The target was a YlbF family regulator from Enterococcus raffinosus.

Target sequence: MIINDAFFQLEDQNQRLIQEILASRCYKNYLKAKRQMNECSEVAQLKKTFQAEKDKYEQIAAYGEYAPNYHQQQRNVRLSKRALDLNEKVAAYRLAETDFQQLLDEIGICLAKTISSEIKVNAGNPFFETGNPSCKGNCHG

Starting nanobody, numbered sequentially along its chain: QVQLVETGGGLVQPGGSLRLSCTASGFTFSKNDMTWYRQAPGKQRELVAVIYADDGDTNYTDSVRGRFTISRDNTKNMVYLQMNSLKPEDTAVYYCNVLFTNSWGQGTQVTVSS

Co-folded model of the target and the binder:
Amino acid sequence: MIINDAFFQLEDQNQRLIQEILASRCYKNYLKAKRQMNECSEVAQLKKTFQAEKDKYEQIAAYGEYAPNYHQQQRNVRLSKRALDLNEKVAAYRLAETDFQQLLDEIGICLAKTISSEIKVNAGNPFFETGNPSCKGNCHG
Amino acid sequence: QVQLVETGGGLVQPGGSLRLSCTASGFTFSKNDMTWYRQAPGKQRELVAVIYADDGDTNYTDSVRGRFTISRDNTKNMVYLQMNSLKPEDTAVYYCNVLFTNSWGQGTQVTVSS
Repeated sequence: MIINDAFFQLEDQNQRLIQEILASRCYKNYLKAKRQMNECSEVAQLKKTFQAEKDKYEQIAAYGEYAPNYHQQQRNVRLSKRALDLNEKVAAYRLAETDFQQLLDEIGICLAKTISSEIKVNAGNPFFETGNPSCKGNCHG
Repeated sequence: QVQLVETGGGLVQPGGSLRLSCTASGFTFSKNDMTWYRQAPGKQRELVAVIYADDGDTNYTDSVRGRFTISRDNTKNMVYLQMNSLKPEDTAVYYCNVLFTNSWGQGTQVTVSS
């Protein structure tokens, strides 16, 4: 196998990027919020309630509006999901997850803009215009 | 690009009222669940109220339920928060947003003090 200098440099930079992501405030906040949510008994109960309503709906879904409580069961699933999502620890987890996903998206956009600026003819997308440093995230800590 | 502009904050006495407004652009407003969050000094941002796009239903945290009312106007791309019976613990910067996104405006300061 022939391994050249460009392969080692790419591997080194990929490892540096991974380490910076793992050290980021966004990632640490995400892990903390996930743990707090997973350790919460109230969240566990809300998950059980949602799953129970979802199971009831799935038992009648093939019958549609011919099932006696079809619309009420659709509402019960919706309301139980909303109750779960609005729990304080679940909401904190969801917000932290979104922050971390934005960091990953910004990294992806930064890579795409760098490539697009080098291959300008094939990259006429106005959303990737150069001159705006988009490599910074709000959660780099 | 998502833009959110909050207005209507101010200084108010305990028991007073304020109405916050949020002008939203850069997304299909009528199809998105809209929220108010708040952040008190030294605390994490917390969800206050949500209004759902699909049925117009609303939900609130326990600390504001019965005192605050979220509403929306899909024709103006606006979200509102009517805040009644204000308490000192309601002092915070208030932000509107799409539910569980991280596109934030500057917020509007609400200060409740005697």

All structures and binding outcomes were computed predictions, not measurements.

Taken together, the binder edits p.Tyr52Phe, p.Phe100Tyr and p.Asn102His were predicted to disfavor binding. In CDR2, Phe52 still lay against target Arg82 and also reached Leu86. In CDR3, Tyr100 gained a hydrogen bond to the backbone of target Asp85, but the backbone hydrogen bond from position 100 to target Thr98 disappeared. His102 rested against target Thr98 and Gln102 without the hydrogen bonds Asn102 had made to both. These polar losses may have outweighed the gains, and the starting design remained the current lead.

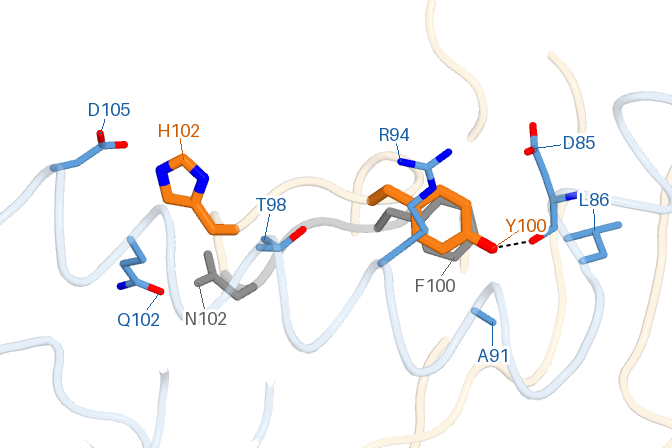
Binder edits p.Phe100Tyr and p.Asn102His, with old side chains gray, new ones orange and target residues, including Asp85, Thr98 and Gln102, blue. Dashes in these pictures mark polar contacts in a single prediction; the discussion ignores those that don't recur across predictions.

With p.Asn59Thr, p.Thr101Glu and p.Asn102Val, the binder was predicted to hold the target far less firmly. This mutant could not be placed reliably, so its contacts were unknown. In the current lead, Asn59 met target Leu86 and Thr101 grazed target Thr98. Valine could not reproduce the side-chain hydrogen bonding of Asn102, one possible cause of the decline.

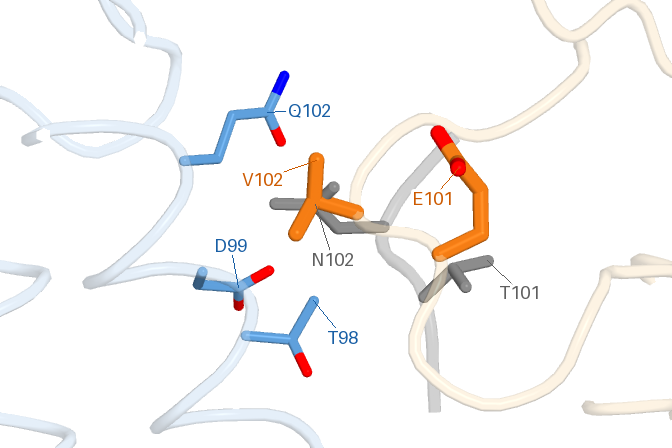
Edits p.Asn102Val and p.Thr101Glu laid onto the earlier pose, beside target Thr98, Asp99 and Gln102.

Introducing p.Asp55Tyr, p.Asp57Glu and p.Phe100Asp sharply lowered predicted affinity and left no dependable binding geometry. Binder Asp55 had formed salt bridges with target Arg78 and Arg82, and Asp57 with Arg82. Glu57 kept its charge, but Tyr55 did not. Asp100 put a carboxylate where phenylalanine had contacted target Asp85, Ala91 and Arg94, plausibly inviting repulsion from Asp85.

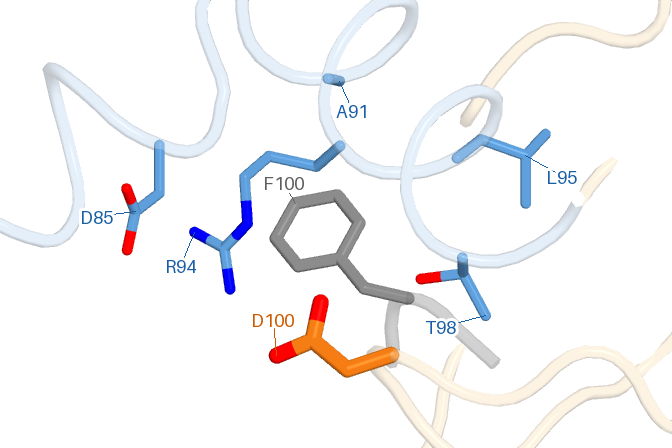
Edit p.Phe100Asp superimposed on the earlier pose, near target Asp85, Ala91 and Arg94.

When p.Asp54Glu, p.Leu99Arg and p.Thr101Ser were modeled, the complex was stabilized, and this mutant became the current lead. The longer Glu54 paired with target Arg78, whereas Asp54 had paired with Arg82. Ser101, like threonine, only brushed target Thr98. Leu99 had lacked a steady partner, while Arg99 sat near the like charge of target Lys81, and binder Phe100 lost its contact with target Asp85. These contacts did not readily explain the gain.

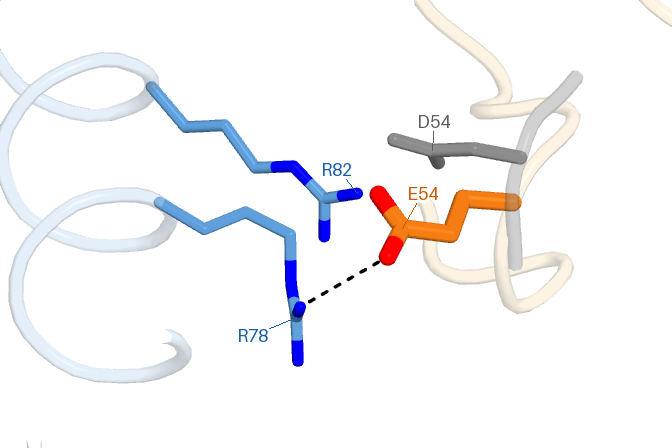
Edit p.Asp54Glu with target Arg78 and Arg82.

Relative to the current lead, p.Glu54Asn, p.Asp55Asn and p.Asp57Arg made a much poorer predicted binder, with no trustworthy placement. All three acidic residues had formed salt bridges with target Arg78, Arg82 or both. Neutralizing two and reversing the third probably destroyed the charge complementarity between CDR2 and this basic patch.

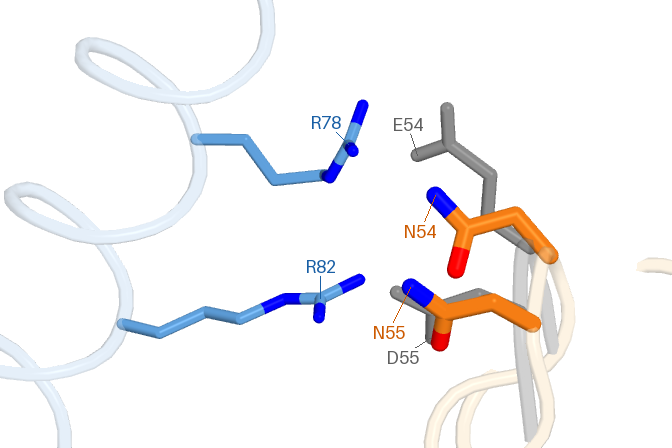
Edits p.Asp55Asn and p.Glu54Asn laid onto the earlier pose, facing target Arg78 and Arg82.

As a pair, p.Tyr52Ile and p.Asn102Ser appeared to disfavor binding strongly in the prediction, which settled on no clear arrangement. Isoleucine removed the ring that had lain against target Arg82, and serine shortened the residue that had hydrogen-bonded to target Thr98 and Gln102. This mutant alone could not separate the two effects.

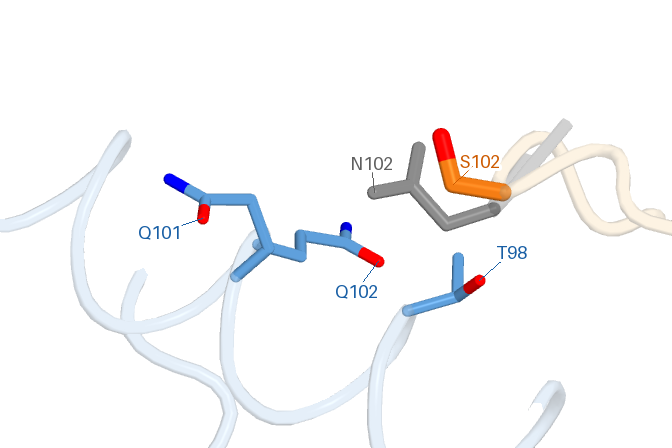
Edit p.Asn102Ser with target Thr98, Gln101 and Gln102.

With p.Ser101Arg and p.Asn102Lys, the modeled binder held the target less firmly. Arg101 remained marginal to target Thr98. Lys102 kept contact with Thr98 and formed a salt bridge with target Asp105, but gave up the hydrogen bonds to Thr98 and Gln102. The new ion pair apparently did not compensate.

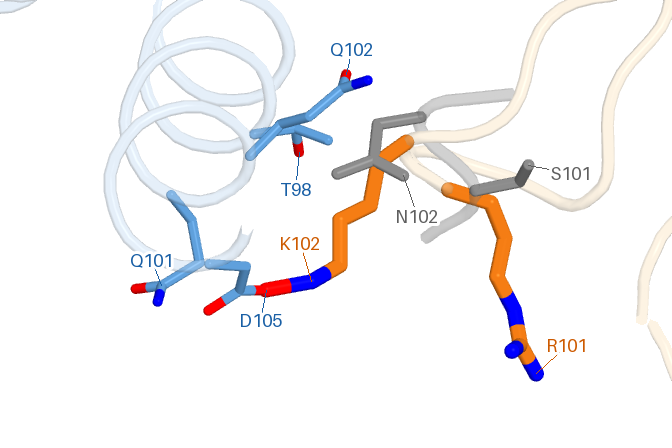
Edits p.Asn102Lys and p.Ser101Arg near target Thr98, Gln102 and Asp105.

Introducing p.Tyr52Ser, p.Asp55Gly and p.Phe100Val greatly reduced computed affinity, and the binder's position became uncertain. Phe100 had only skimmed target Arg94 in the current lead. The likelier damage therefore lay in CDR2, which lost both the ring against target Arg82 and a carboxylate shared by Arg78 and Arg82.

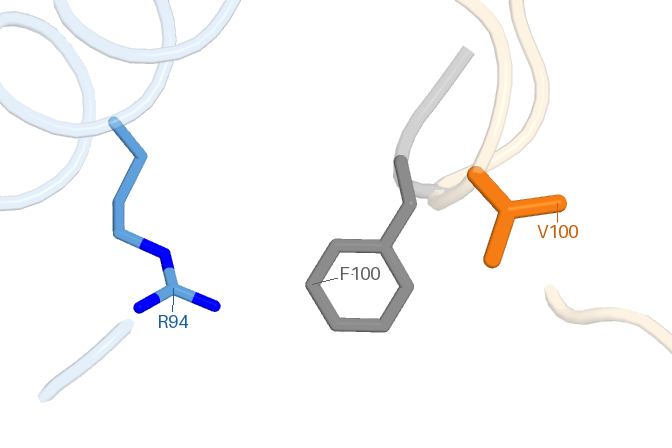
Edit p.Phe100Val overlaid on the earlier pose, beside target Arg94.

Given p.Tyr52Ser, p.Phe100Tyr and p.Asn102Phe, the binder was expected to bind far worse, and no credible complex emerged. The acidic CDR2 residues were intact this time, yet did not suffice. Serine again removed the aromatic partner of target Arg82, while Phe102 offered bulk without side-chain hydrogen bonding to target Thr98 or Gln102. Either could have contributed.

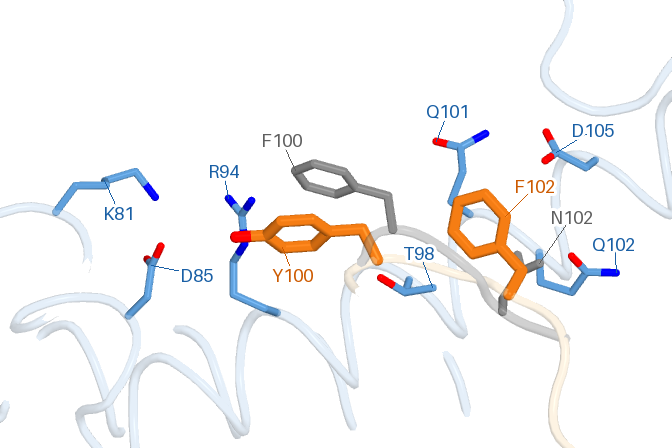
Edits p.Asn102Phe and p.Phe100Tyr laid onto the earlier pose, near target Asp85, Arg94, Thr98 and Gln102.

When p.Tyr52Arg, p.Phe100Leu and p.Asn102His were modeled, the complex was severely destabilized and its geometry unresolved. Arg52 would have brought a positive charge beside target Arg82, a plausible source of repulsion. Leu100 altered only a marginal contact, whereas histidine had already failed to preserve the hydrogen bonds of Asn102 in the first mutant.

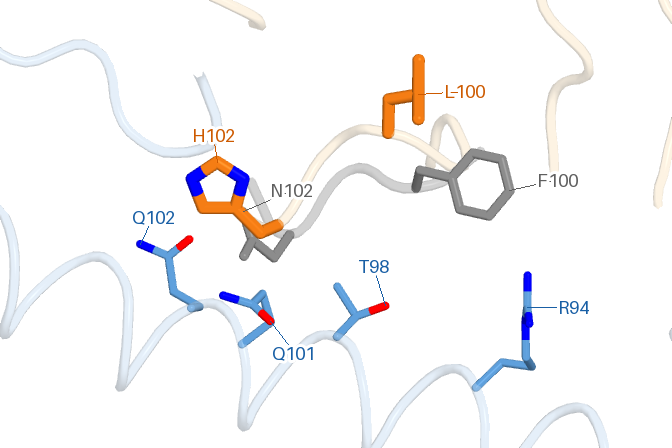
Edits p.Asn102His and p.Phe100Leu superimposed on the earlier pose, near target Arg94, Thr98 and Gln102.

Relative to the current lead, p.Phe100Asn and p.Asn102Ser made a better predicted binder, and both were carried forward. Position 100 traded a faint contact with target Arg94 for one with Thr98. Ser102 lost the Thr98 contacts but still touched and hydrogen-bonded to target Gln102. The pose also shifted, and in the new complex binder Glu54 paired with both Arg78 and Arg82 of the target, and binder Arg99 with target Asp85. The smaller side chains may have permitted this seating. Serine was thus acceptable at 102 here, which cast suspicion on its earlier companion, p.Tyr52Ile.

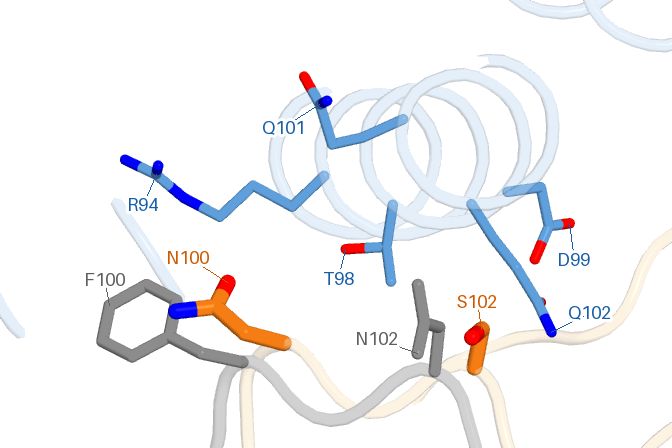
Edits p.Asn102Ser and p.Phe100Asn near target Arg94, Thr98 and Gln102.

In combination, p.Tyr52Phe, p.Glu54Tyr and p.Asn59Arg were predicted to disfavor binding heavily, leaving the new contacts undetermined. Phe52 retained a ring, but Tyr54 could not maintain the salt bridges to target Arg78 and Arg82. Arg59 added a long cation where asparagine had met the hydrophobic target Leu86, probably a further mismatch.

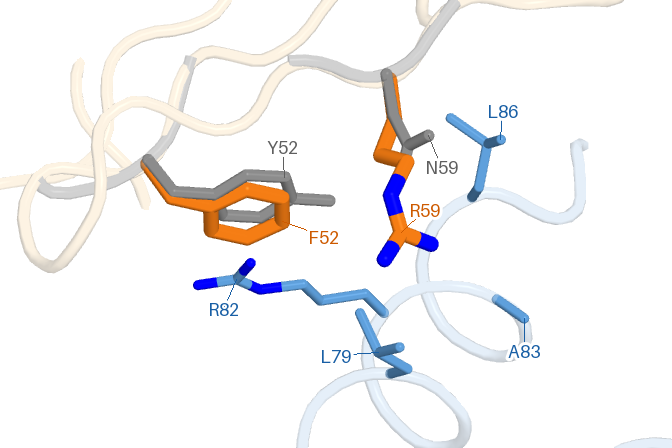
Edits p.Asn59Arg and p.Tyr52Phe overlaid on the earlier pose, with target Leu79, Arg82, Ala83 and Leu86.

With p.Tyr52Ile and p.Arg99Gly, the binder was computed to hold the target much less firmly and had no well-defined orientation. Isoleucine again removed the ring beside target Arg82. Glycine eliminated the side chain that paired with target Asp85 and may also have loosened CDR3.

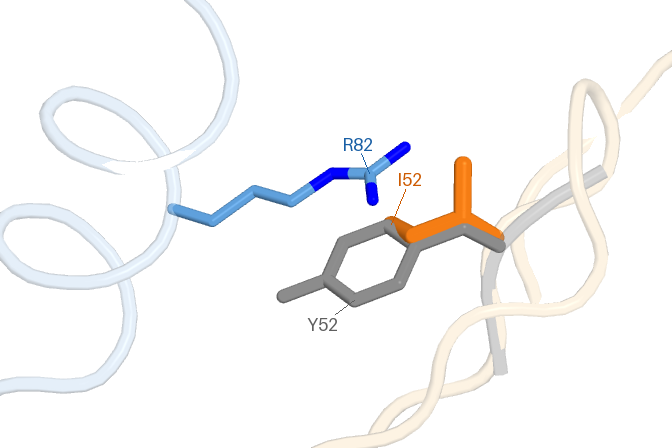
Edit p.Tyr52Ile laid onto the earlier pose, beside target Arg82.

Introducing p.Tyr52Glu, p.Ser101Asn and p.Ser102Tyr lowered predicted affinity steeply, with no reliable complex to inspect. Although glutamate could in principle pair with target Arg82, it lacked tyrosine's flat face and added charge to an already acidic loop. Asn101 changed a peripheral position, while Tyr102 may have been too large where serine had bonded to target Gln102.

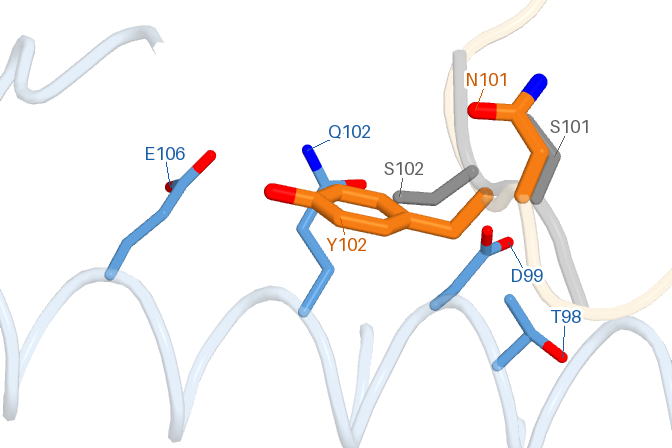
Edits p.Ser102Tyr and p.Ser101Asn superimposed on the earlier pose, with target Thr98, Asp99, Gln102 and Glu106.

Given p.Asp55Asn and p.Asn100Leu, the binder was expected to bind much worse, and its placement was again doubtful. Asn55 preserved the shape of aspartate without the charge that had engaged target Arg78 and Arg82. Because Asn100 had only grazed target Thr98, charge loss was the simpler explanation, although leucine might also have disturbed the shifted pose.

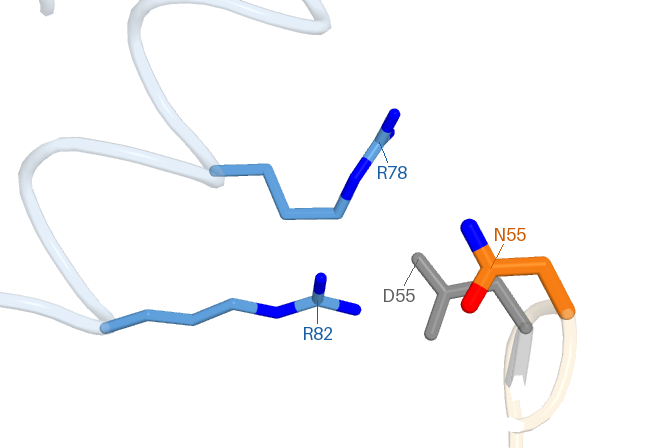
Edit p.Asp55Asn with target Arg78 and Arg82.

The best design overall carried p.Asp54Glu, p.Leu99Arg, p.Phe100Asn, p.Thr101Ser and p.Asn102Ser. It was predicted to bind far better than the starting nanobody, although its interface was modeled with only moderate confidence.

Final sequence: QVQLVETGGGLVQPGGSLRLSCTASGFTFSKNDMTWYRQAPGKQRELVAVIYAEDGDTNYTDSVRGRFTISRDNTKNMVYLQMNSLKPEDTAVYYCNVRNSSSWGQGTQVTVSS

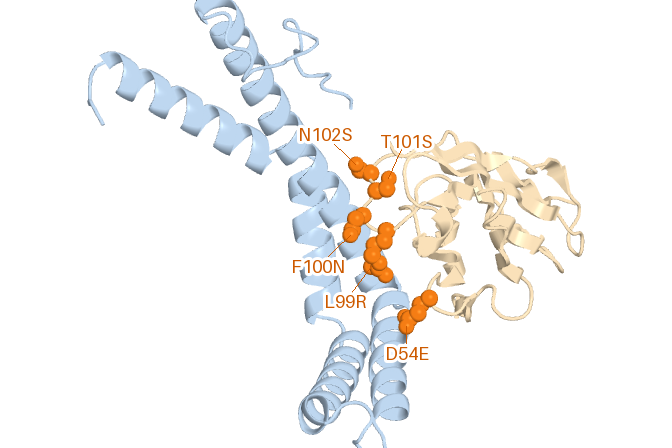
The whole final complex, with the target pale blue, the binder pale orange and side chains differing from the start as orange spheres.

The predictions favored a binder that matched the charges of this helical surface. Acidic side chains at binder positions 54, 55 and 57 engaged the target's Arg78 and Arg82 patch, Tyr52 lay against Arg82, and Arg99 paired with target Asp85. Binder Asn59 met target Leu86. In the unedited framework, Tyr37 and Trp104 covered target Leu95, and Leu47 contacted target Ala91. At binder positions 100 to 102, small polar residues made the best combination, with Ser102 hydrogen-bonding to target Gln102.

The predictions disfavored mutants that replaced Tyr52, removed negative charge from CDR2 or added arginine there, or put a bulky or nonpolar side chain at 102. Because every mutant combined edits, these preferences were inferred from recurring patterns, and none was established for a single residue.